Side-chain changes in a minibinder against bacteriohemerythrin

The target is bacteriohemerythrin from Bacteroidales.

Target sequence: MKIVEWSPKYSVSIKSIDDDHIKLLNTINKLFDSISKGKANAVIYDILNELEQYSNFHFNREETFFRQTNYPESVEHIKEHEAFKQKIQEIKKEVSDNKSIAIPELLGFLSSWLKDHIANSDKAYEEHFKKHGVV

Starting binder sequence: QSSERIGGYTREELRRLARRYYRVLRAYLDSEPGSPEDRRLRRERIELERQMARIYAEAIREAQQ

In silico complex, binder last:
């Protein structure tokens, strides 16, 4: 069962980054499907591991492109990346204490991330990357 | 009888709350980023998340007493 479908609003026209965004959508849908089946507590650690691994390779990819192209807004964008990582660690602690409280919080956080970061902050670098040959 | 309460809520009340939350969340995700509808749905989504968290926190406190 899915809560979100891929849409052009999540695309930055760079295949490697769009593939990373699709992986995040798949993880969000896995979490939602598990909630709808009453199995979220059984999979929440696997979901958090997926998010941690996604953030490590995806943010590294974007930050490498920022360095290669001297992206002017890289410092503020990286602060958003660090806030994501911190939030995931906070949720991991909450889950170790009580899994049920953290699950709606995680789903809401990821939904805001799609709209505020992926559809907004990531869109902001699209023209800069194109101008500097990132594809 | 399914009158057992969790944090002061019946199972049916919790089920209704969860259904409302997922409808709001789906509408939020479908709305245009930055639009007035997006901002309104974000507020409603967060309020529902807060409400659910309060219910679970109360249930935990009751179980520890």
């Amino acid at each position: 069962m899915k809560i979100v479908e891929w849409s052009p609003k999540y695309s930055v026209s760079i295949k490697s980054i769009d593939d990373d965004h699709i992986k995040l959508l798949n993880t969000i849908n896995k979490l939602f499907d598990s909630i709808s089946k009453g199995k979220a507590n059984a999979v929440i650690y696997d979901i958090l591991n997926e998010l941690e691994q996604y953030s490590n390779f995806h943010f590294n990819r974007e930050e490498t492109f920022f360095r290669q192209t001297n992206y002017p807004e890289s410092v503020e964008h990286i602060k958003e990346h660090e806030a994501f990582k911190q939030k995931i660690q906070e949720i991991k602690k909450e889950v170790s204490d009580n899994k049920s409280i953290a699950i709606p919080e995680l789903l809401g956080f990821l939904s805001s991330w799609l709209k505020d970061h992926i559809a907004n902050s990531d869109k902001a670098y699209e023209e800069h990357f194109k101008k500097h040959g990132v594809v | 009888q399914s009158s057992e309460r969790i944090g002061g809520y019946t199972r049916e009340e919790l089920r209704r709350l969860a259904r409302r939350y997922y409808r709001v969340l789906r509408a939020y995700l479908d709305s245009e980023p930055g639009s007035p509808e997006d901002r309104r749905l974000r507020r409603e989504r967060i309020e529902l998340e807060r409400q659910m968290a309060r219910i679970y926190a109360e249930a935990i406190r009751e179980a520890q007493q």

Every structure described here is computed, and every statement about binding is inferred from those structures, with nothing measured.

The first round introduces Pro33Asp/Arg42Tyr into the starting binder, and the variant is predicted to bind worse. Pro33, in the binder's loop, only grazes target Lys115, whereas aspartate there sets a negative charge near target Asp116. On binder helix 2, Arg42 forms a salt bridge with that same Asp116, which tyrosine exchanges for a faint contact with target Ser112. Added repulsion and lost attraction may both contribute. The starting design remains the running best.

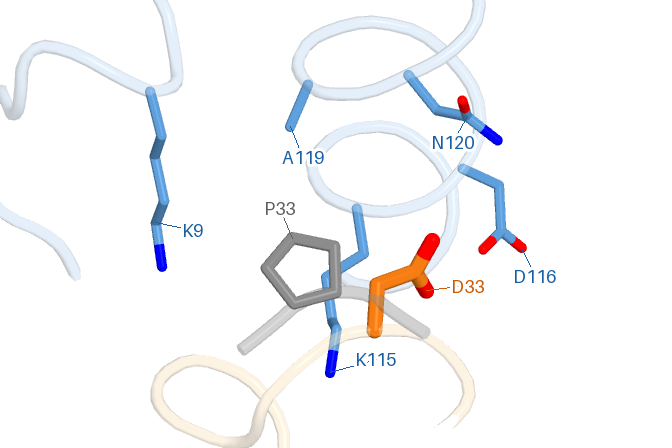
Pro33Asp near target Lys115 and Asp116, with the old side chain in gray, the new one in orange and target residues in blue. Only one of the repeated predictions is pictured each time, with dashes for its possible hydrogen bonds; a bond that most other predictions lack is treated as absent in the text.

With Leu29Ile/Asp30Glu, predicted binding is essentially unchanged. Leu29, on binder helix 1, rests against target Ser111 and Leu114 and makes a backbone hydrogen bond to target Lys9. Isoleucine keeps only the serine contact but reaches target Ile3, and binder Tyr28 gains a hydrogen bond to target Ser112. Either acid at position 30 merely brushes target Lys9. Gains and losses appear to balance, and neither mutation is kept.

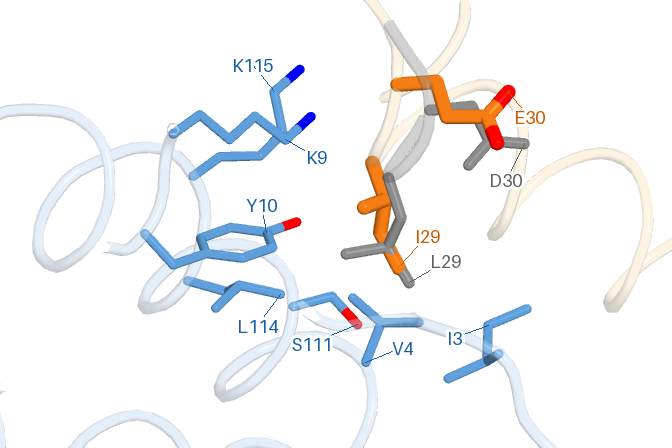
Leu29Ile/Asp30Glu with target Ile3, Lys9, Ser111 and Leu114.

Leu25Lys/Glu49Gln has a strongly negative predicted effect. In the running best, Leu25 on helix 1 lies against target Ile3 and Leu107, while Glu49 on helix 2 skims target Pro104 and Gly108. The variant cannot be placed reliably on the target, so its contacts are unknown. Forcing a charged lysine between hydrophobic side chains is a plausible cause, although the two mutations are not separated.

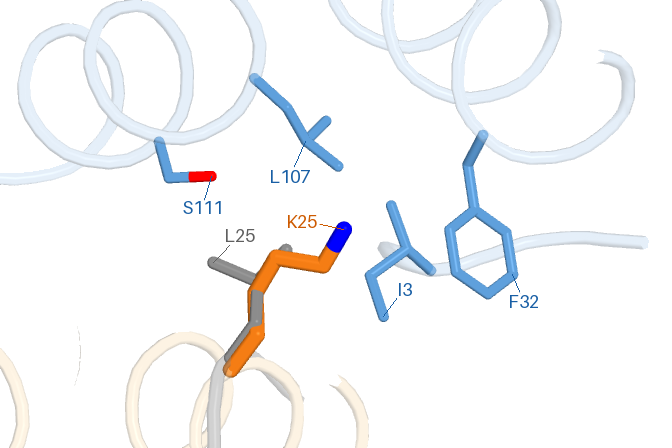
Leu25Lys with target Ile3, Phe32 and Leu107, the variant superimposed on the earlier design's pose.

The next round makes Tyr28Val/Ile60Leu, and predicted binding is much weaker. Tyr28 on binder helix 1 leans on target Ser111 and Lys115, with a backbone hydrogen bond to the latter, and Ile60 on helix 2 meets target Asn98 and Ile101. Again no dependable arrangement emerges. Valine is short, branched near the backbone and less suited to a helix, so it may fill the tyrosine's place poorly, but the altered shape at position 60 could also matter.

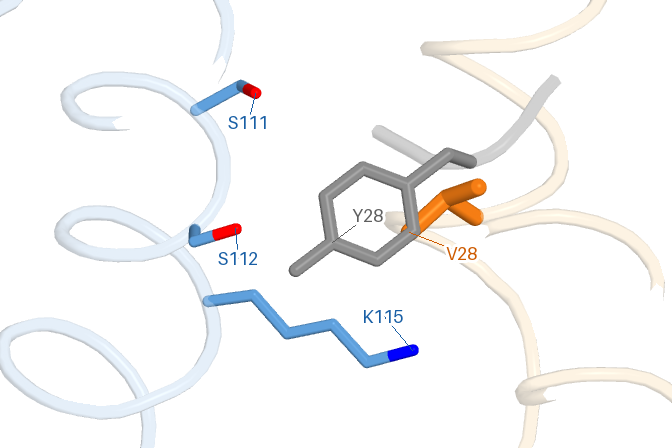
Tyr28Val beside target Ser111, Ser112 and Lys115.

The Asp38Ser/Arg42Tyr variant is predicted to bind worse. On binder helix 2, Asp38 forms a salt bridge with target Lys115 and Arg42 another with target Asp116. Neither replacement holds a lasting contact with the target. This suggests that matching the target's adjacent opposite charges is useful, though Arg42Tyr, shared with the first round, has a companion mutation each time.

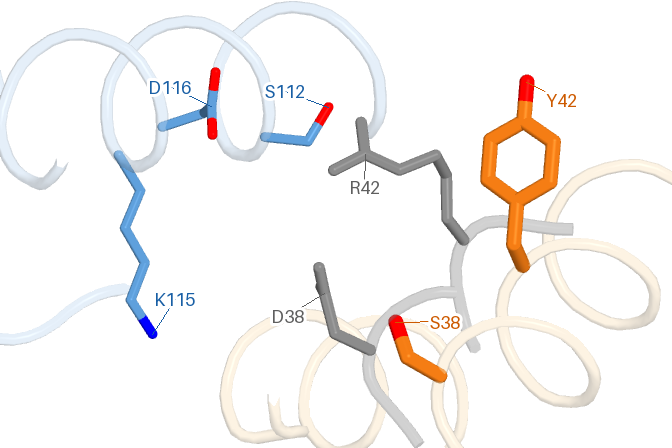
Asp38Ser/Arg42Tyr with target Ser112, Lys115 and Asp116.

For Arg26Ser/Tyr56Leu, the predicted effect is large and negative. Arg26 on binder helix 1 hydrogen-bonds to the backbone of target Lys2 and lies along target Ile3, which serine scarcely reaches. Tyr56 on helix 2 covers target Ser100 and Ile101, whereas leucine makes only glancing contact with target Ser100 and Ile103. Shortening both side chains probably loosens the hold of both helices at once.

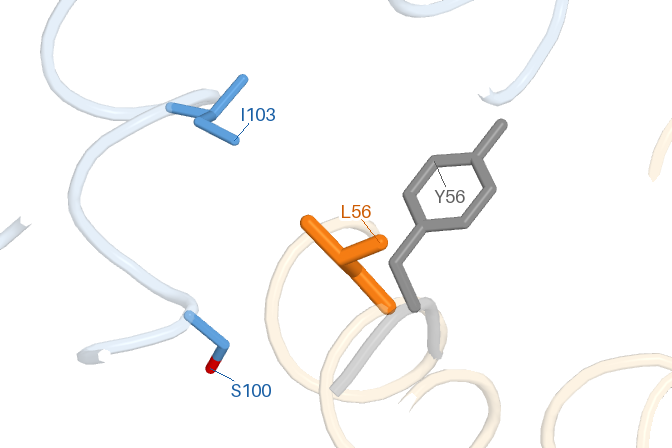
Tyr56Leu with target Ser100 and Ile103, the old binder superimposed on the new pose.

The Ala18Tyr/Tyr22Phe variant is predicted to bind better and becomes the running best. Both positions lie on binder helix 1. Phe22 retains the tyrosine's contacts with target Phe32 and Ile35 and adds target Ser36, while position 18 has no persistent contact before or after. Binder Tyr28 also gains a hydrogen bond to target Ser112. A ring without a hydroxyl may suit this largely nonpolar patch, but an indirect contribution from Tyr18 cannot be excluded.

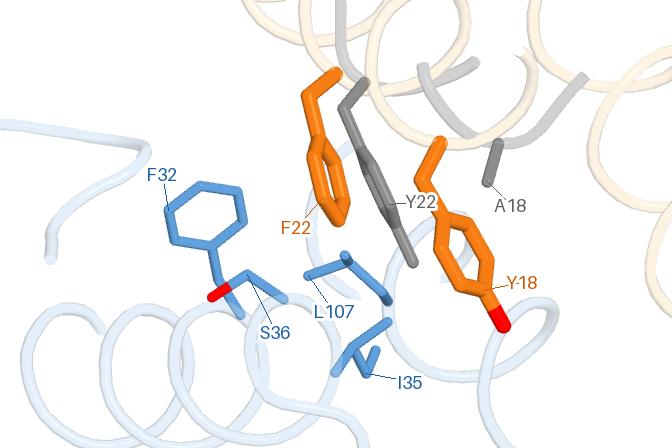
Ala18Tyr/Tyr22Phe with target Phe32, Ile35, Ser36 and Leu107.

On this background, Phe22Val/Arg45Leu gives weaker predicted binding. Valine touches target Ile3 and Phe32 but gives up target Ile35 and Ser36. Arg45 on binder helix 2 lies over target Gly108 and hydrogen-bonds to target Ser112, and leucine does neither. Although binder Ala53 now meets target Ile101, other contacts disappear, including the salt bridge from binder Arg42 to target Asp116. The smaller side chains seem to alter how the binder sits.

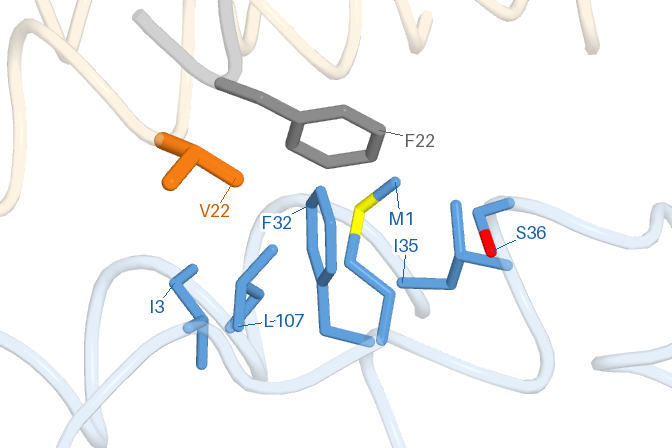
Phe22Val with target Ile3, Phe32, Ile35 and Ser36.

Leu29Arg/Tyr56His is predicted to bind far worse. The running best has Leu29 against target Ser111, with a backbone hydrogen bond to target Lys9, and Tyr56 against target Ser100 and Ile101. The variant's placement is too uncertain for new contacts to be read. A long, charged side chain may fit the leucine's site badly, and histidine offers less surface than tyrosine, but either explanation is tentative.

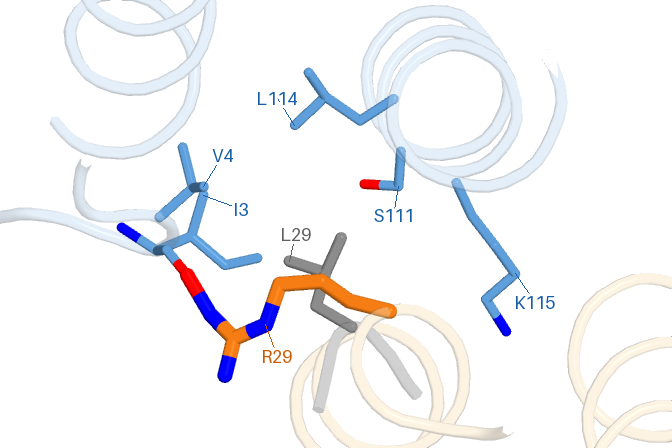
Leu29Arg among target Ile3, Val4, Ser111 and Leu114.

Predicted binding with Leu29Asn/Ser31Tyr is also much weaker. Asn29 preserves the backbone hydrogen bond to target Lys9 but loses the packing against target Ser111. In the binder's loop, Ser31 bonds to target Lys115 through both backbone and side chain, and tyrosine keeps only the backbone bond. Binder Arg42 comes near the like charge of that lysine, and binder Tyr56 and Ile60 lose target Ser100 and Ile101, respectively. Local losses thus appear to spread along the interface.

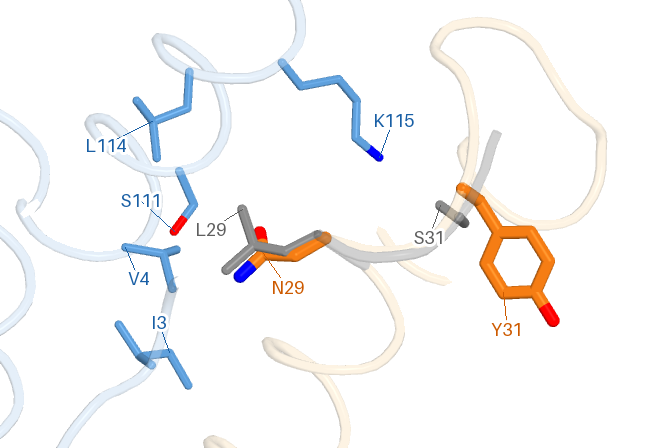
Leu29Asn/Ser31Tyr with target Ser111, Leu114 and Lys115.

The following round makes Tyr28Met/Pro33Tyr, and the predicted effect is positive. Met28 keeps the packing against target Ser111 and the backbone bond to target Lys115, though it loses the hydrogen bond to target Ser112. Tyr33 spreads across target Lys115, Asp116 and Asn120, where proline hardly made contact. Elsewhere, binder Tyr21 gains hydrogen bonds to the backbone of target Pro104 and Gly108, and binder Phe22 reaches target Leu107, while binder Ile60 leaves target Ile101. A broader loop contact and a reseated helix 1 may both help, and both mutations enter the running best.

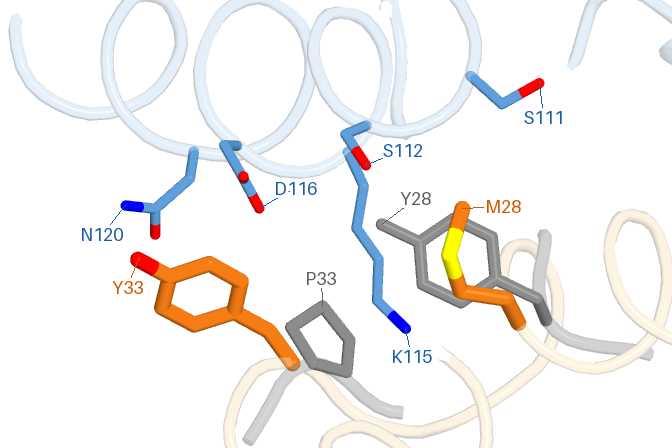
Tyr28Met/Pro33Tyr with target Ser111, Lys115, Asp116 and Asn120.

Glu49Asp/Met52Leu, both on helix 2, is predicted to bind worse. Glu49 lightly touches target Pro104, Glu105 and Gly108, and the shorter aspartate grazes only the proline. Methionine and leucine at position 52 both sit against target Pro104. These small differences in contact do not explain the result.

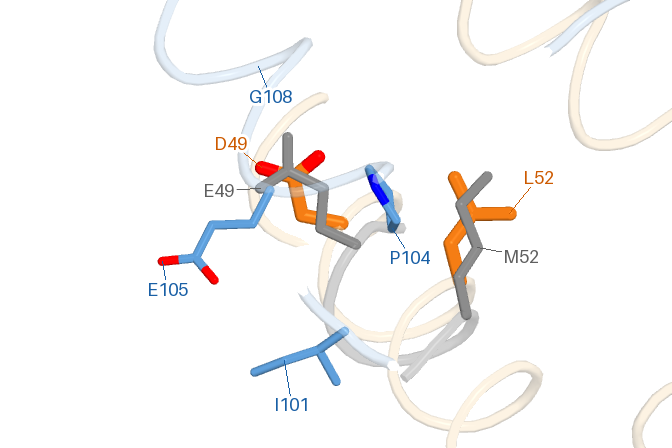
Glu49Asp/Met52Leu near target Pro104, Glu105 and Gly108.

With Arg42Val/Tyr56Gln, predicted binding is weaker. Valine removes the salt bridge to target Asp116, along with the arginine's unfavorable closeness to target Lys115. Gln56 contacts target Lys99, Ser100 and Ile101, hydrogen-bonding to the backbone of the latter two and to the serine side chain. New hydrogen bonds need not bring a net gain, since they replace bonds to water, and here they may not repay the loss of an aromatic ring and a charge pair.

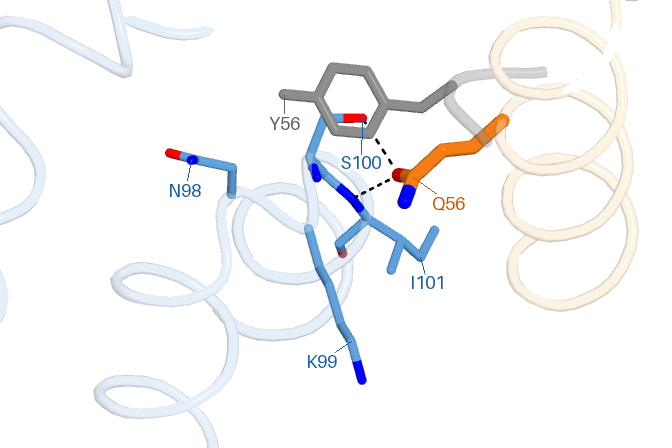
Tyr56Gln beside target Lys99, Ser100 and Ile101.

The predicted effect of Tyr18Gln/Phe22Met is negative. In the running best, Tyr18 now rests on target Ile35 and Pro104, and glutamine retains only the isoleucine. Met22 reaches the same target residues as phenylalanine. Binder Leu25 and Leu29 gain some packing, but binder Tyr21 loses its bond to the backbone of target Gly108. Rigid rings may fill this surface more effectively than flexible chains.

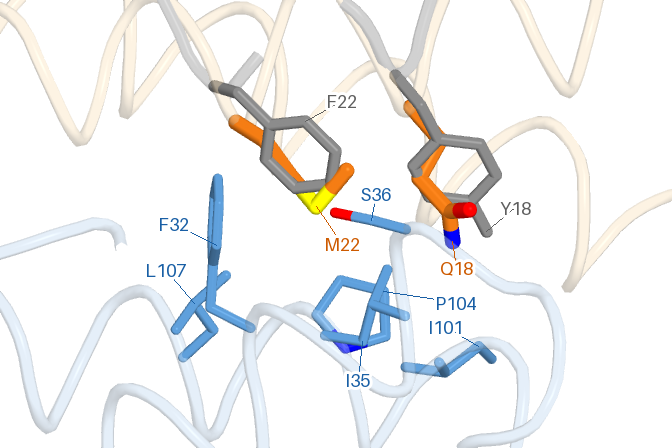
Tyr18Gln/Phe22Met with target Phe32, Ile35, Pro104 and Leu107.

Arg42Gln/Arg45Lys leaves predicted binding about the same. Gln42 replaces the salt bridge to target Asp116 with a hydrogen bond and takes a positive charge away from target Lys115. Lys45 reproduces the arginine's packing and hydrogen bonds at target Gly108 and Ser112. Binder Tyr21 loses its bonds to the target backbone, and binder Phe22 leaves target Ser36. These polar replacements seem tolerable together, but the pair is not carried forward.

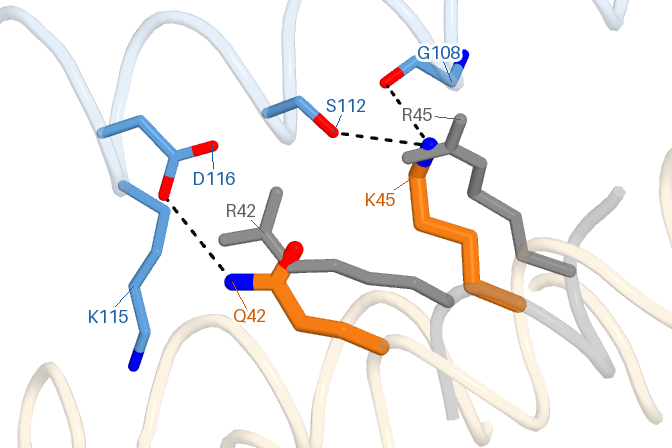
Arg42Gln/Arg45Lys with target Gly108, Ser112, Lys115 and Asp116.

Arg45Lys/Met52Phe is predicted to bind better, and the running best takes up both mutations. Lys45 again preserves the bonds to target Gly108 and Ser112, and Phe52 takes the methionine's place against target Pro104. Binder Phe22 loses target Ser36, and binder Arg26 loses target Ile3, so no new partner accounts for the gain. Aromatic rings often stack well on proline, which makes Phe52 a plausible source, although it is not tested alone.

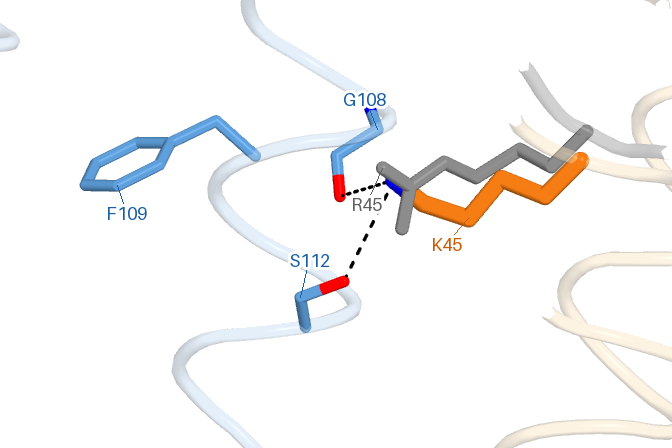
Arg45Lys beside target Gly108, Phe109 and Ser112.

For Phe22Leu/Glu49Asp, predicted binding is weaker. Leucine holds target Phe32 and Ile35 but falls short of target Leu107, and Asp49 loses the glutamate's marginal contact with target Gly108. Binder helix 1 gains some packing elsewhere, yet its Tyr21 loses the bonds to the target backbone and its Leu25 leaves target Ile3. The result fits a preference for phenylalanine at position 22, although Glu49Asp also appears in an earlier unfavorable pair.

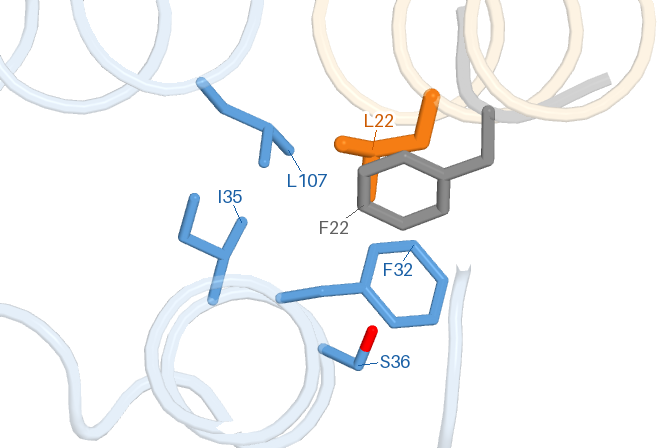
Phe22Leu with target Phe32, Ile35, Ser36 and Leu107.

The Leu25His/Arg26Ile variant is predicted to bind much worse. The binder adopts a different pose, in which position 25 abandons target Ile3 and Leu107 to lie against target Ser100 and bond to the backbone of target Asn98. Ile26 finds no stable partner in place of the arginine's bond to target Lys2. Losing a hydrophobic anchor together with its neighboring hydrogen bond may leave too little to hold helix 1 in position.

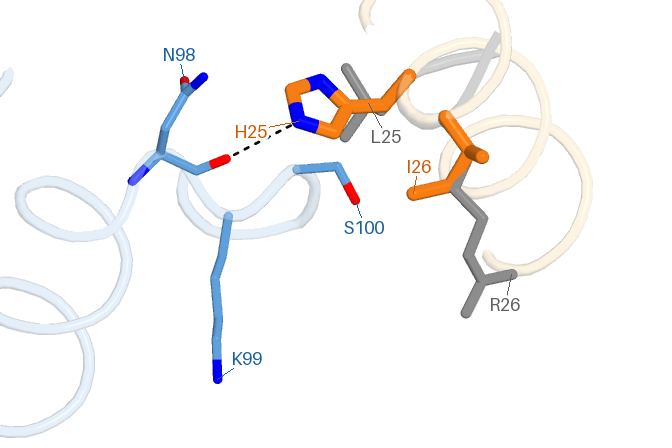
Leu25His/Arg26Ile with target Asn98, Lys99 and Ser100, the old binder superimposed on the new pose.

Arg26Glu/Glu32Arg has a negative predicted effect. Glu26 lies against target Ile3 but lacks the hydrogen bond to the backbone of target Lys2. At position 32 in the binder's loop, either residue only brushes target Lys115. The missing bond is a likely cause, since a glutamate side chain cannot donate hydrogen bonds as arginine does, though reversing a charge near the target's Lys115 may add to it.

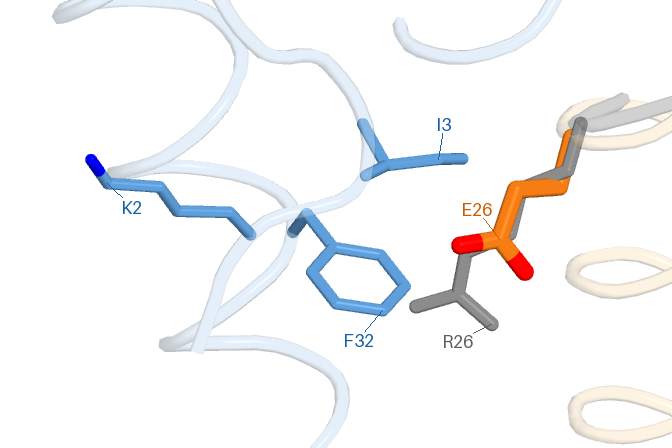
Arg26Glu with target Lys2, Ile3 and Phe32.

The best design overall combines Ala18Tyr/Tyr22Phe/Tyr28Met/Pro33Tyr/Arg45Lys/Met52Phe. It is predicted to bind far better than the starting design, and its interface is modelled with confidence.

Final binder sequence: QSSERIGGYTREELRRLYRRYFRVLRAMLDSEYGSPEDRRLRREKIELERQFARIYAEAIREAQQ

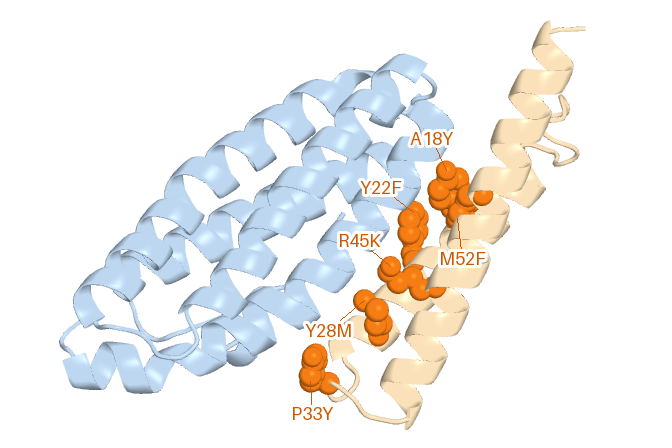
The whole final complex, with the target in pale blue, the binder in pale orange and side chains that differ from the start as orange spheres.

Because the mutations come in pairs, preferences at single positions remain inferences. On binder helix 1, the predictions favor a largely hydrophobic face: Tyr18 and Phe22 over the patch formed by target Phe32, Ile35 and Leu107, Leu25 against target Ile3 and Leu107, and Met28 and Leu29 around target Ser111. Binder Tyr21 and Arg26 flank this face with hydrogen bonds to the target backbone. In the binder's loop, the favored combination is a small, polar Ser31 bonded to target Lys115 and an aromatic Tyr33 covering target Lys115, Asp116 and Asn120.

On binder helix 2, the predictions favor an acid at position 38 for target Lys115, arginine or possibly glutamine at 42 for target Asp116, and lysine or arginine at 45 for target Gly108 and Ser112. Large aromatic side chains, Phe52 and Tyr56, suit the stretch from target Ser100 to Pro104. The predictions disfavor polar or charged residues at binder positions 25 and 29, nonaromatic replacements at 22 and 56, an acid facing target Asp116, shortening of binder Glu49, and side chains that give up the polar contacts at binder positions 26, 38, 42 and 45.